Sequence changes in a nanobody against a PTS EIIB protein

The target is a PTS EIIB type-2 domain-containing protein.

Target sequence: MKIMAVCGSGLGSSFMMEMNIKKVLKAMDMTADVEHADLGSVTPDVADVFVMAKDIAYSANLPPEKVIIINNIIDLKEVEQKIRDYFNK

Starting nanobody, numbered sequentially along the chain: QVQLVESGGGLVQAGDSLRLSCAASGLTETPSNMGWFRQAPGREREFVASISYGGSTEYGTDSVKGRFAISRDNAKNTMYLQMNSLKPEDTAVYYCAASLRVRPGISRSYWGQGTQVTVSS

In silico complex, binder last:
């Protein structure tokens, strides 16, 4: 399984988002490859799930069922909740 | 295998300077972005500074900006953090991170093991 962190700007936010996703996956005892990309580089076929901030999600042109929208990407509690909700269906 | 190794940490007194280094090895190409993070005891890891391949920099807080300076030597695949006017609140484990391109527009982050910086009053 491959999870893509999609970032719009800010060099530090890319590292933080990927780190927070990995922390949550470890807490869930879940294995996935985590990578990151800028918005202009993503197509639906490059990952199974996409994680991104709300403000760039409107421009992503991705299937909504593959997208996890985070309001505050540095809020580990939100990141955990949204990822858990996605995979618990 | 990509490895990042931090060095230059230690015990210093308030007001002192330290220079941290992060050497990257096992690379297929020069990292697009590199950065420093720190984690103080009982706190979450926080962003300190980052630098792009082209030299564009970003700093995490105003208290770091003006005291810390990030730089990189692309030929050596090494990043530096010059830390001046150190304060006890700068005490933390400092981690380096690098972003390597794995496909056009897609990258993977790698992290070092960390180096301890302790600033006594």
């Amino acid at each position: 399984m491959k999870i893509m962190a999609v970032c719009g700007s800010g060099l530090g936010s890319s590292f933080m988002m990927e780190m927070n996703i990995k922390k949550v996956l470890k807490a869930m005892d879940m294995t996935a490859d985590v990578e990151h990309a800028d918005l202009g580089s993503v197509t639906p076929d490059v990952a199974d799930v996409f994680v991104m901030a709300k403000d760039i999600a409107y421009s992503a042109n991705l299937p909504p069922e593959k997208v996890i929208i985070i309001n505050n990407i540095i809020d580990l509690k939100e990141v955990e909740q949204k990822i858990r909700d996605y995979f618990n269906k | 295998q990509v490895q990042l190794v931090e060095s230059g940490g230690g015990l210093v007194q308030a007001g002192d300077s330290l220079r941290l280094s992060c050497a990257a090895s096992g690379l297929t190409e020069t990292p697009s972005n590199m950065g420093w993070f720190r984690q103080a005891p009982g706190r979450e890891r926080e962003f300190v500074a980052s630098i792009s391949y082209g030299g564009s920099t970003e700093y995490g807080t105003d208290s770091v900006k003006g005291r810390f300076a990030i730089s990189r030597d692309n030929a050596k695949n090494t990043m530096y953090l010059q830390m001046n006017s150190l304060k006890p609140e700068d005490t933390a484990v400092y981690y380096c991170a690098a972003s390597l391109r794995v496909r056009p527009g897609i990258s993977r982050s790698y992290w070092g093991q960390g180096t301890q910086v302790t600033v006594s009053s």

Every structure here is predicted, and every binding outcome is computed from those structures rather than measured.

Mutant 1 changes the nanobody with G35A in CDR1 and S99A in CDR3. G35 only grazes F15, on a target helix, while S99 rests against that ring and hydrogen-bonds to target H36. The predicted consequence is strengthened binding, and this becomes the parent sequence. Both alanines contact F15, and position 99 loses its hydrogen bond. Small nonpolar groups probably suit the ring, though neither change is tested alone.

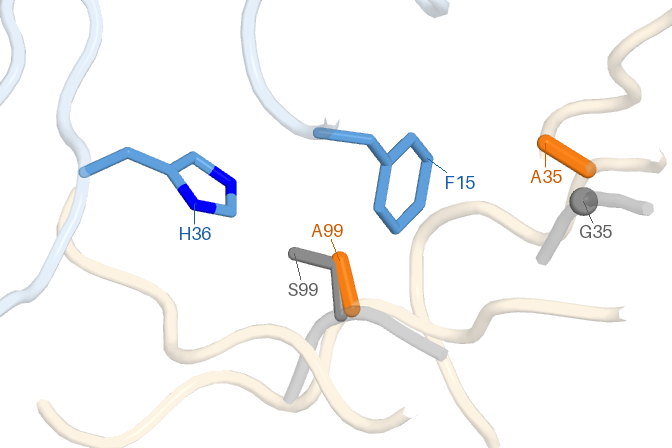
G35A and S99A beside target F15 and H36, with old side chains gray, new ones orange and target residues blue. Only one of the repeated predictions is pictured each time, with dashes for its possible hydrogen bonds; the text follows the consensus of the predictions, so the two can differ.

Mutant 2 combines A35R with I51V in CDR2. A35 lies against target F15, and I51 just brushes target L11. For this variant, the computed affinity declines sharply, so the parent stays. R35 still meets F15, but V51 has no stable contact, and binder N33, F47 and E58 lose their packing on target F15, G12 and G10, respectively. The long arginine may crowd a space that fits alanine.

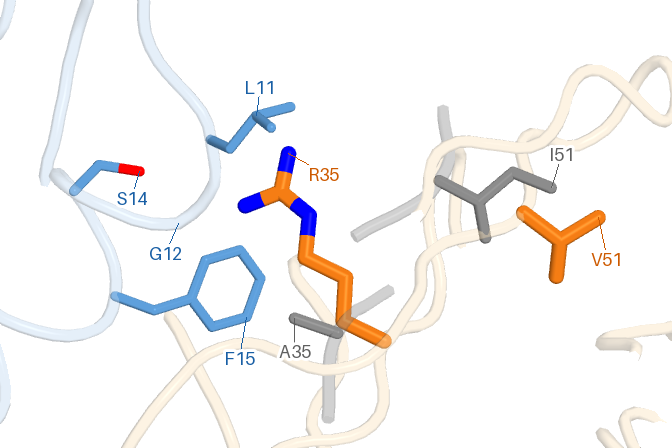
A35R and I51V with target L11, G12, S14 and F15.

Mutant 3 carries R108Y in CDR3. R108 leans on E35, in a target strand, and forms a salt bridge with it. After R108Y, the binder is predicted to hold the target far more loosely than the parent sequence does, and the change is dropped. No reliable binding arrangement emerges, but losing the charge pair is a plausible cause.

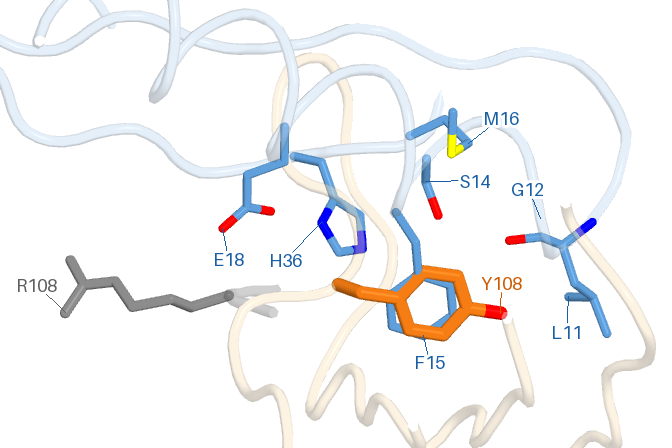
R108Y overlaid on the parent's pose, with target residues including F15, E18 and H36.

Mutant 4 makes the CDR3 changes A97I, S107N and S109V. A97 and S109 touch target F15, S109 also hydrogen-bonds to target E18 and H36, and S107 rests on H36 and pairs with its backbone. The binder bearing these changes greatly underperforms the parent in the predictions and is set aside. N107 keeps the backbone pairing and I97 and V109 touch F15, but the hydrogen bonds at 109 vanish and binder W111 leaves F15. Lost polar contacts and crowding could both contribute.

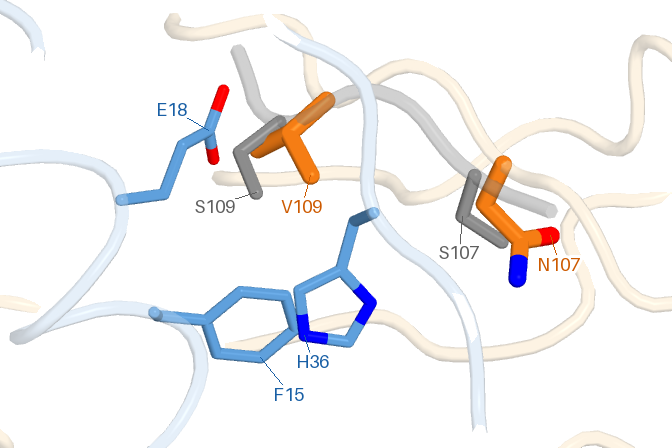
S107N and S109V near target F15, E18 and H36.

Mutant 5 joins N33T in CDR1 to S107I and R108D. The original residues contact target F15, H36 and E35, respectively. The modelled consequence is much weaker binding, and the parent is retained. The complex is too uncertain to read contacts from. An aspartate at 108 might repel E35, although the other changes may share responsibility.

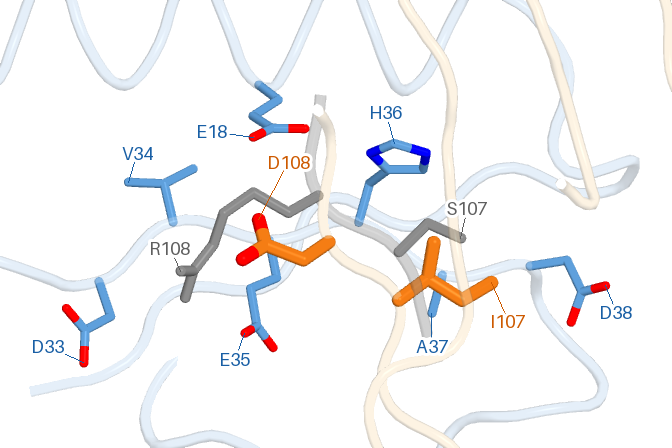
S107I and R108D with target E18 and the stretch from D33 to D38.

Mutant 6 introduces I106M in CDR3, where isoleucine sits against target M4, E35 and V46. For the I106M variant, predicted affinity holds steady, and the parent keeps I106. Methionine retains M4 and V46 and trades E35 for target A37 and S41, suggesting that either nonpolar side chain can cover this patch.

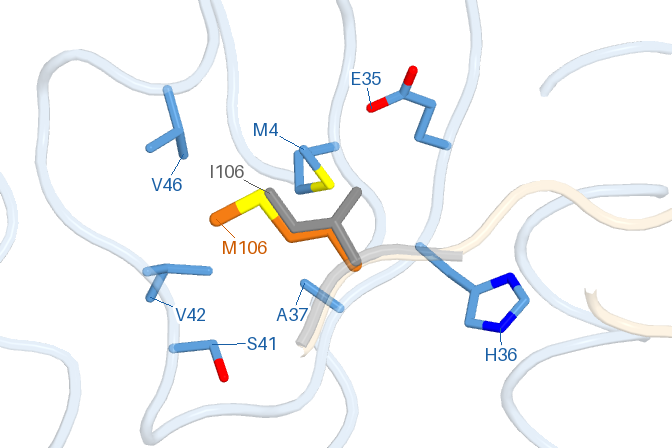
I106M among target residues including M4, E35, A37, S41 and V46.

Mutant 7 pairs A97Y with R103K, both in CDR3. A97 touches target F15, while R103 forms a salt bridge with target E35 close to the positively charged target K2. After these changes, the binder is expected to hold on much more loosely than the parent, so neither is kept. Its placement on the target is uncertain. Tyrosine may be too large beside F15, or lysine may substitute poorly for arginine despite sharing its charge.

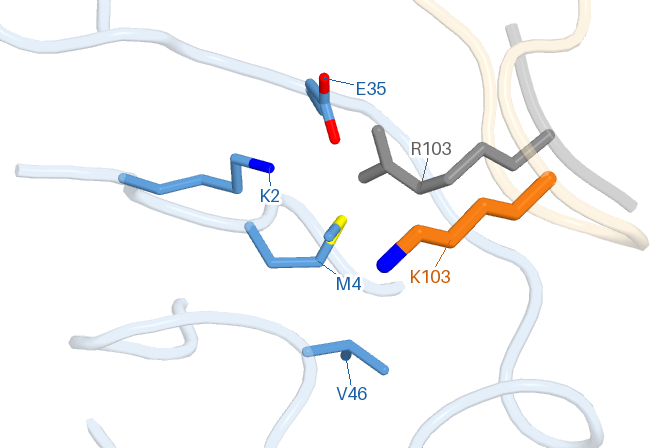
R103K with target K2, M4, E35 and V46.

Mutant 8 contains A97M, A99S and P104V in CDR3. Both alanines contact target F15, and P104 skims target S41. The binder bearing this set falls far below the parent in computed binding and is discarded. M97 touches F15, S99 exchanges that contact for a hydrogen bond to target H36, and V104 remains marginal. Binder S109 also slips off F15, so disturbed packing around the ring is a likely explanation.

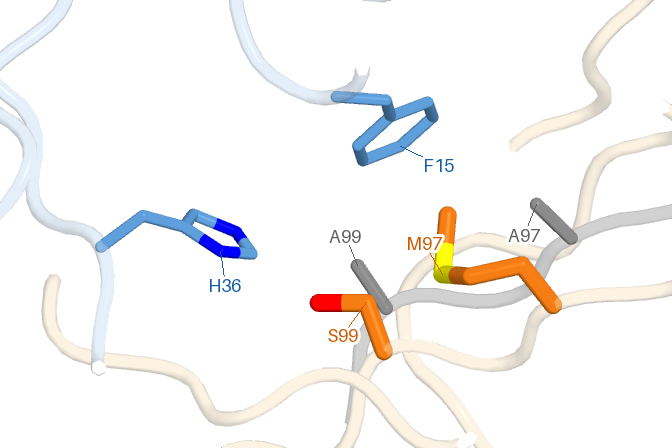
A97M and A99S beside target F15 and H36.

Mutant 9 brings together R103Q, S107T and S109G. On the target, R103 pairs with E35, S107 bonds to the H36 backbone, and S109 engages F15, E18 and H36. The predicted consequence is severely weakened binding, leaving the parent in place. There is no dependable model of the new contacts, but glutamine lacks the charge and glycine the hydroxyl that the old residues use, and either loss could matter.

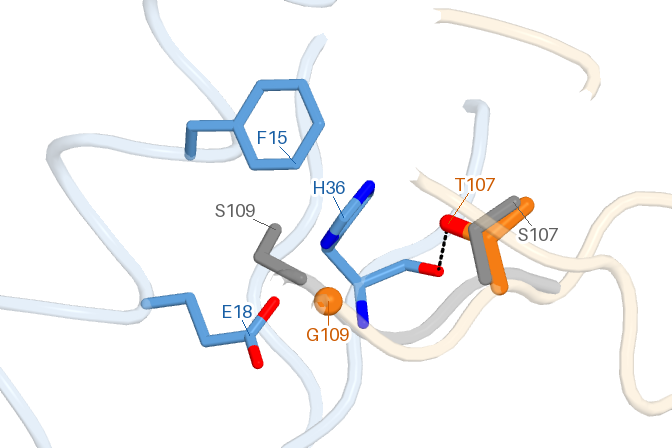
S107T and S109G with target F15, E18 and H36.

Mutant 10 makes the single change R103F, replacing an arginine paired with target E35. For this variant, modelled affinity declines, and R103 stays. Phenylalanine finds no lasting partner, and binder E58 comes away from target G10. A new backbone hydrogen bond from binder G105 to target D38 apparently cannot make up for the salt bridge.

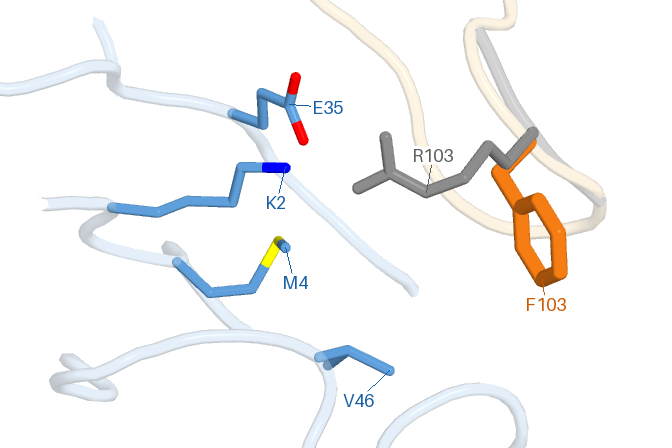
R103F near target K2, M4, E35 and V46.

Mutant 11 spans the three CDRs with N33V, E58Y and R103M. N33 touches target F15, E58 contacts target G10 and hydrogen-bonds to the L11 backbone in the same loop, and R103 pairs with target E35. After these changes, the predicted grip is far looser than the parent's, and none is adopted. V33 contacts L11 and F15, Y58 meets L11 without the hydrogen bond, and M103 makes no consistent contact. The added nonpolar packing seems a poor exchange for the polar interactions.

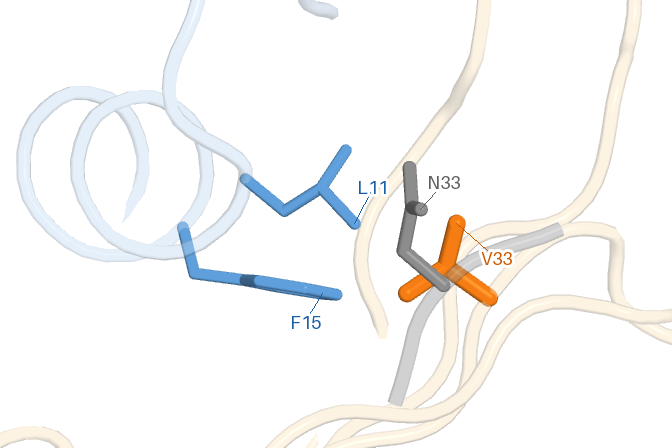
N33V beside target L11 and F15.

Mutant 12 carries N33K, at a CDR1 position that rests against target F15. The binder bearing N33K outperforms the parent in predicted binding and becomes the new parent sequence. K33 still touches F15, and the binder's framework residue F47 gains contact with target L11. No new salt bridge appears, so the benefit may come from a subtle shift in fit.

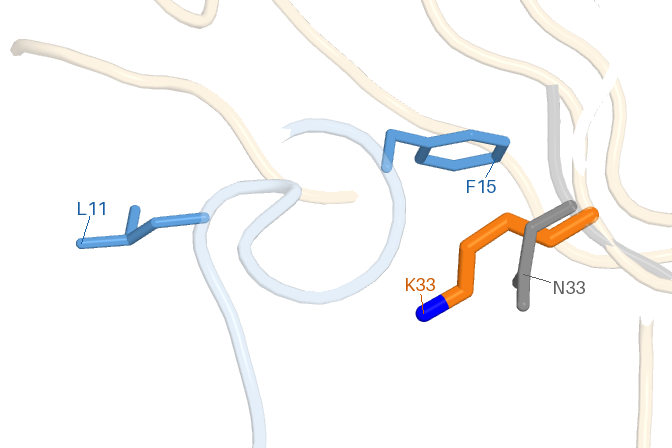
N33K beside target L11 and F15.

Mutant 13 combines T30S in CDR1 with R101E and S107Y in CDR3. T30 and R101 have no regular contact with the target, whereas S107 lies on target H36 and bonds to its backbone. The computed consequence is strengthened binding, and all three changes enter the parent sequence. Y107 keeps both interactions with H36, S30 and E101 remain unengaged, and binder I106 loses target V46. These contacts do not explain the gain or show which change causes it.

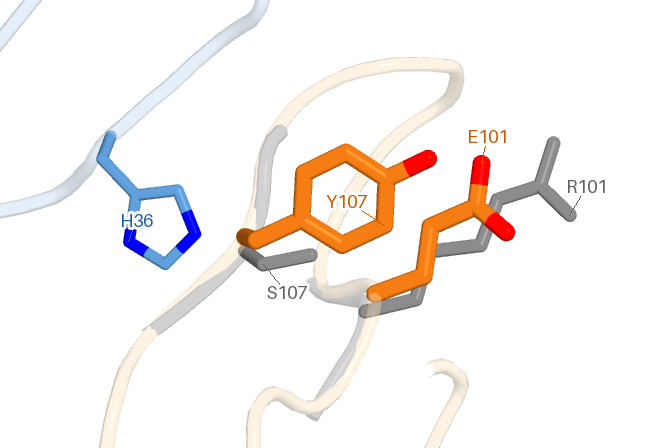
R101E and S107Y with target H36.

Mutant 14 has Y59H in CDR2, along with Y107F and R108S. Y59 has no stable target partner, Y107 engages target H36, and R108 pairs with target E35. For this variant, expected affinity declines, so the parent stands. H59 stays unengaged and F107 preserves the H36 contacts, but S108 only brushes target E18 and V34. The missing salt bridge is the likeliest cost, even though binder K33 gains a hydrogen bond to H36.

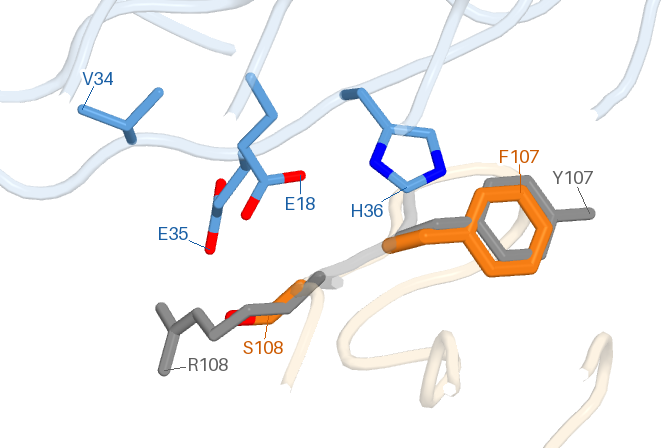
Y107F and R108S with target E18, V34, E35 and H36.

Mutant 15 introduces S109Y, where serine touches target F15 and hydrogen-bonds to target E18 and H36. After S109Y, the binder is modelled as holding on far more loosely than the parent, and serine is retained. Tyrosine contacts all three residues and hydrogen-bonds to target S14, H36 and, through its backbone, K22, but no longer to E18. Its bulk may displace CDR3 from a better fit, a reminder that added contacts need not help.

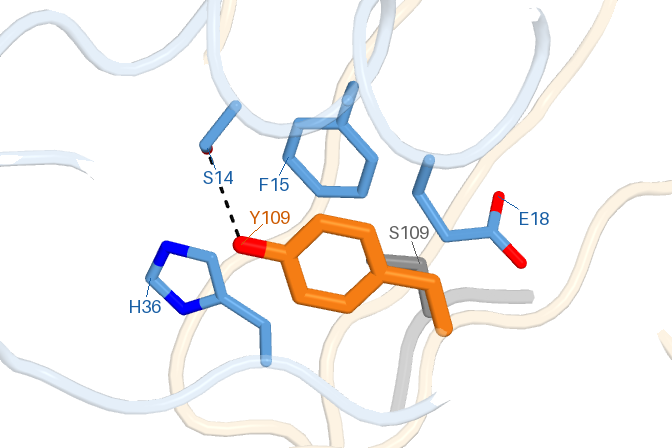
S109Y among target S14, F15, E18 and H36.

Mutant 16 makes R103N, at the arginine that bridges to target E35 near target K2. The binder bearing R103N underperforms the parent in predicted binding and is not kept. N103 has no persistent contact, while binder G105 bonds to the backbone of target D38 and binder I106 regains target V46. As with phenylalanine, losing the salt bridge seems to outweigh any relief from the like charge of K2.

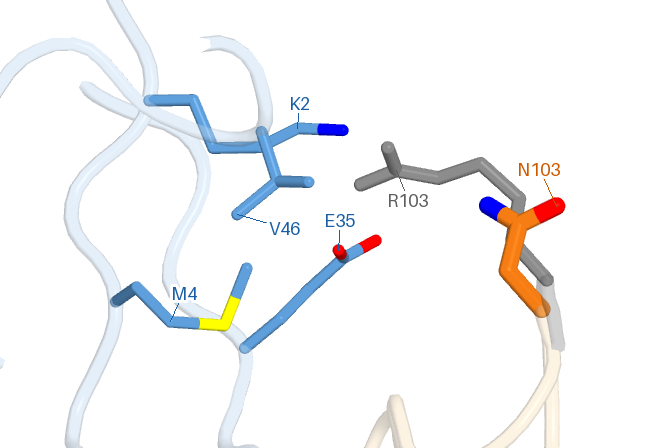
R103N near target K2, M4, E35 and V46.

The best design is mutant 13, which carries T30S, N33K, G35A, S99A, R101E and S107Y. It is predicted to bind far better than the starting nanobody, and its interface is modelled with confidence.

Final sequence: QVQLVESGGGLVQAGDSLRLSCAASGLTESPSKMAWFRQAPGREREFVASISYGGSTEYGTDSVKGRFAISRDNAKNTMYLQMNSLKPEDTAVYYCAAALEVRPGIYRSYWGQGTQVTVSS

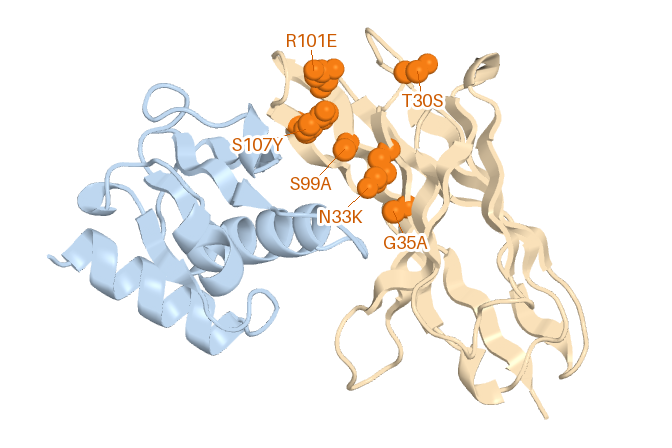
The final complex, with the target pale blue, the binder pale orange and side chains that differ from the start as orange spheres.

Against this target, the predictions favor a snug surface around the helix residue F15. Binder alanines at 35, 97 and 99 supply it, with K33, F37 and W111 alongside. Every mutant with a bulkier residue at 35 or 97 fares much worse, although each includes other changes. Nearby, binder R45 covers target M16 and M19, F47 covers target L11 and G12, and E58 hydrogen-bonds to the L11 backbone.

Along the target's strands, the predictions favor arginines at binder positions 103 and 108, both paired with target E35. Binder position 106 accepts isoleucine or methionine against target M4, and 107 accommodates tyrosine while keeping its backbone bond to target H36. At binder 109, they favor a small, polar serine that reaches target E18 and H36. The changes to avoid are those that remove either arginine, replace that serine or crowd the small side chains around F15.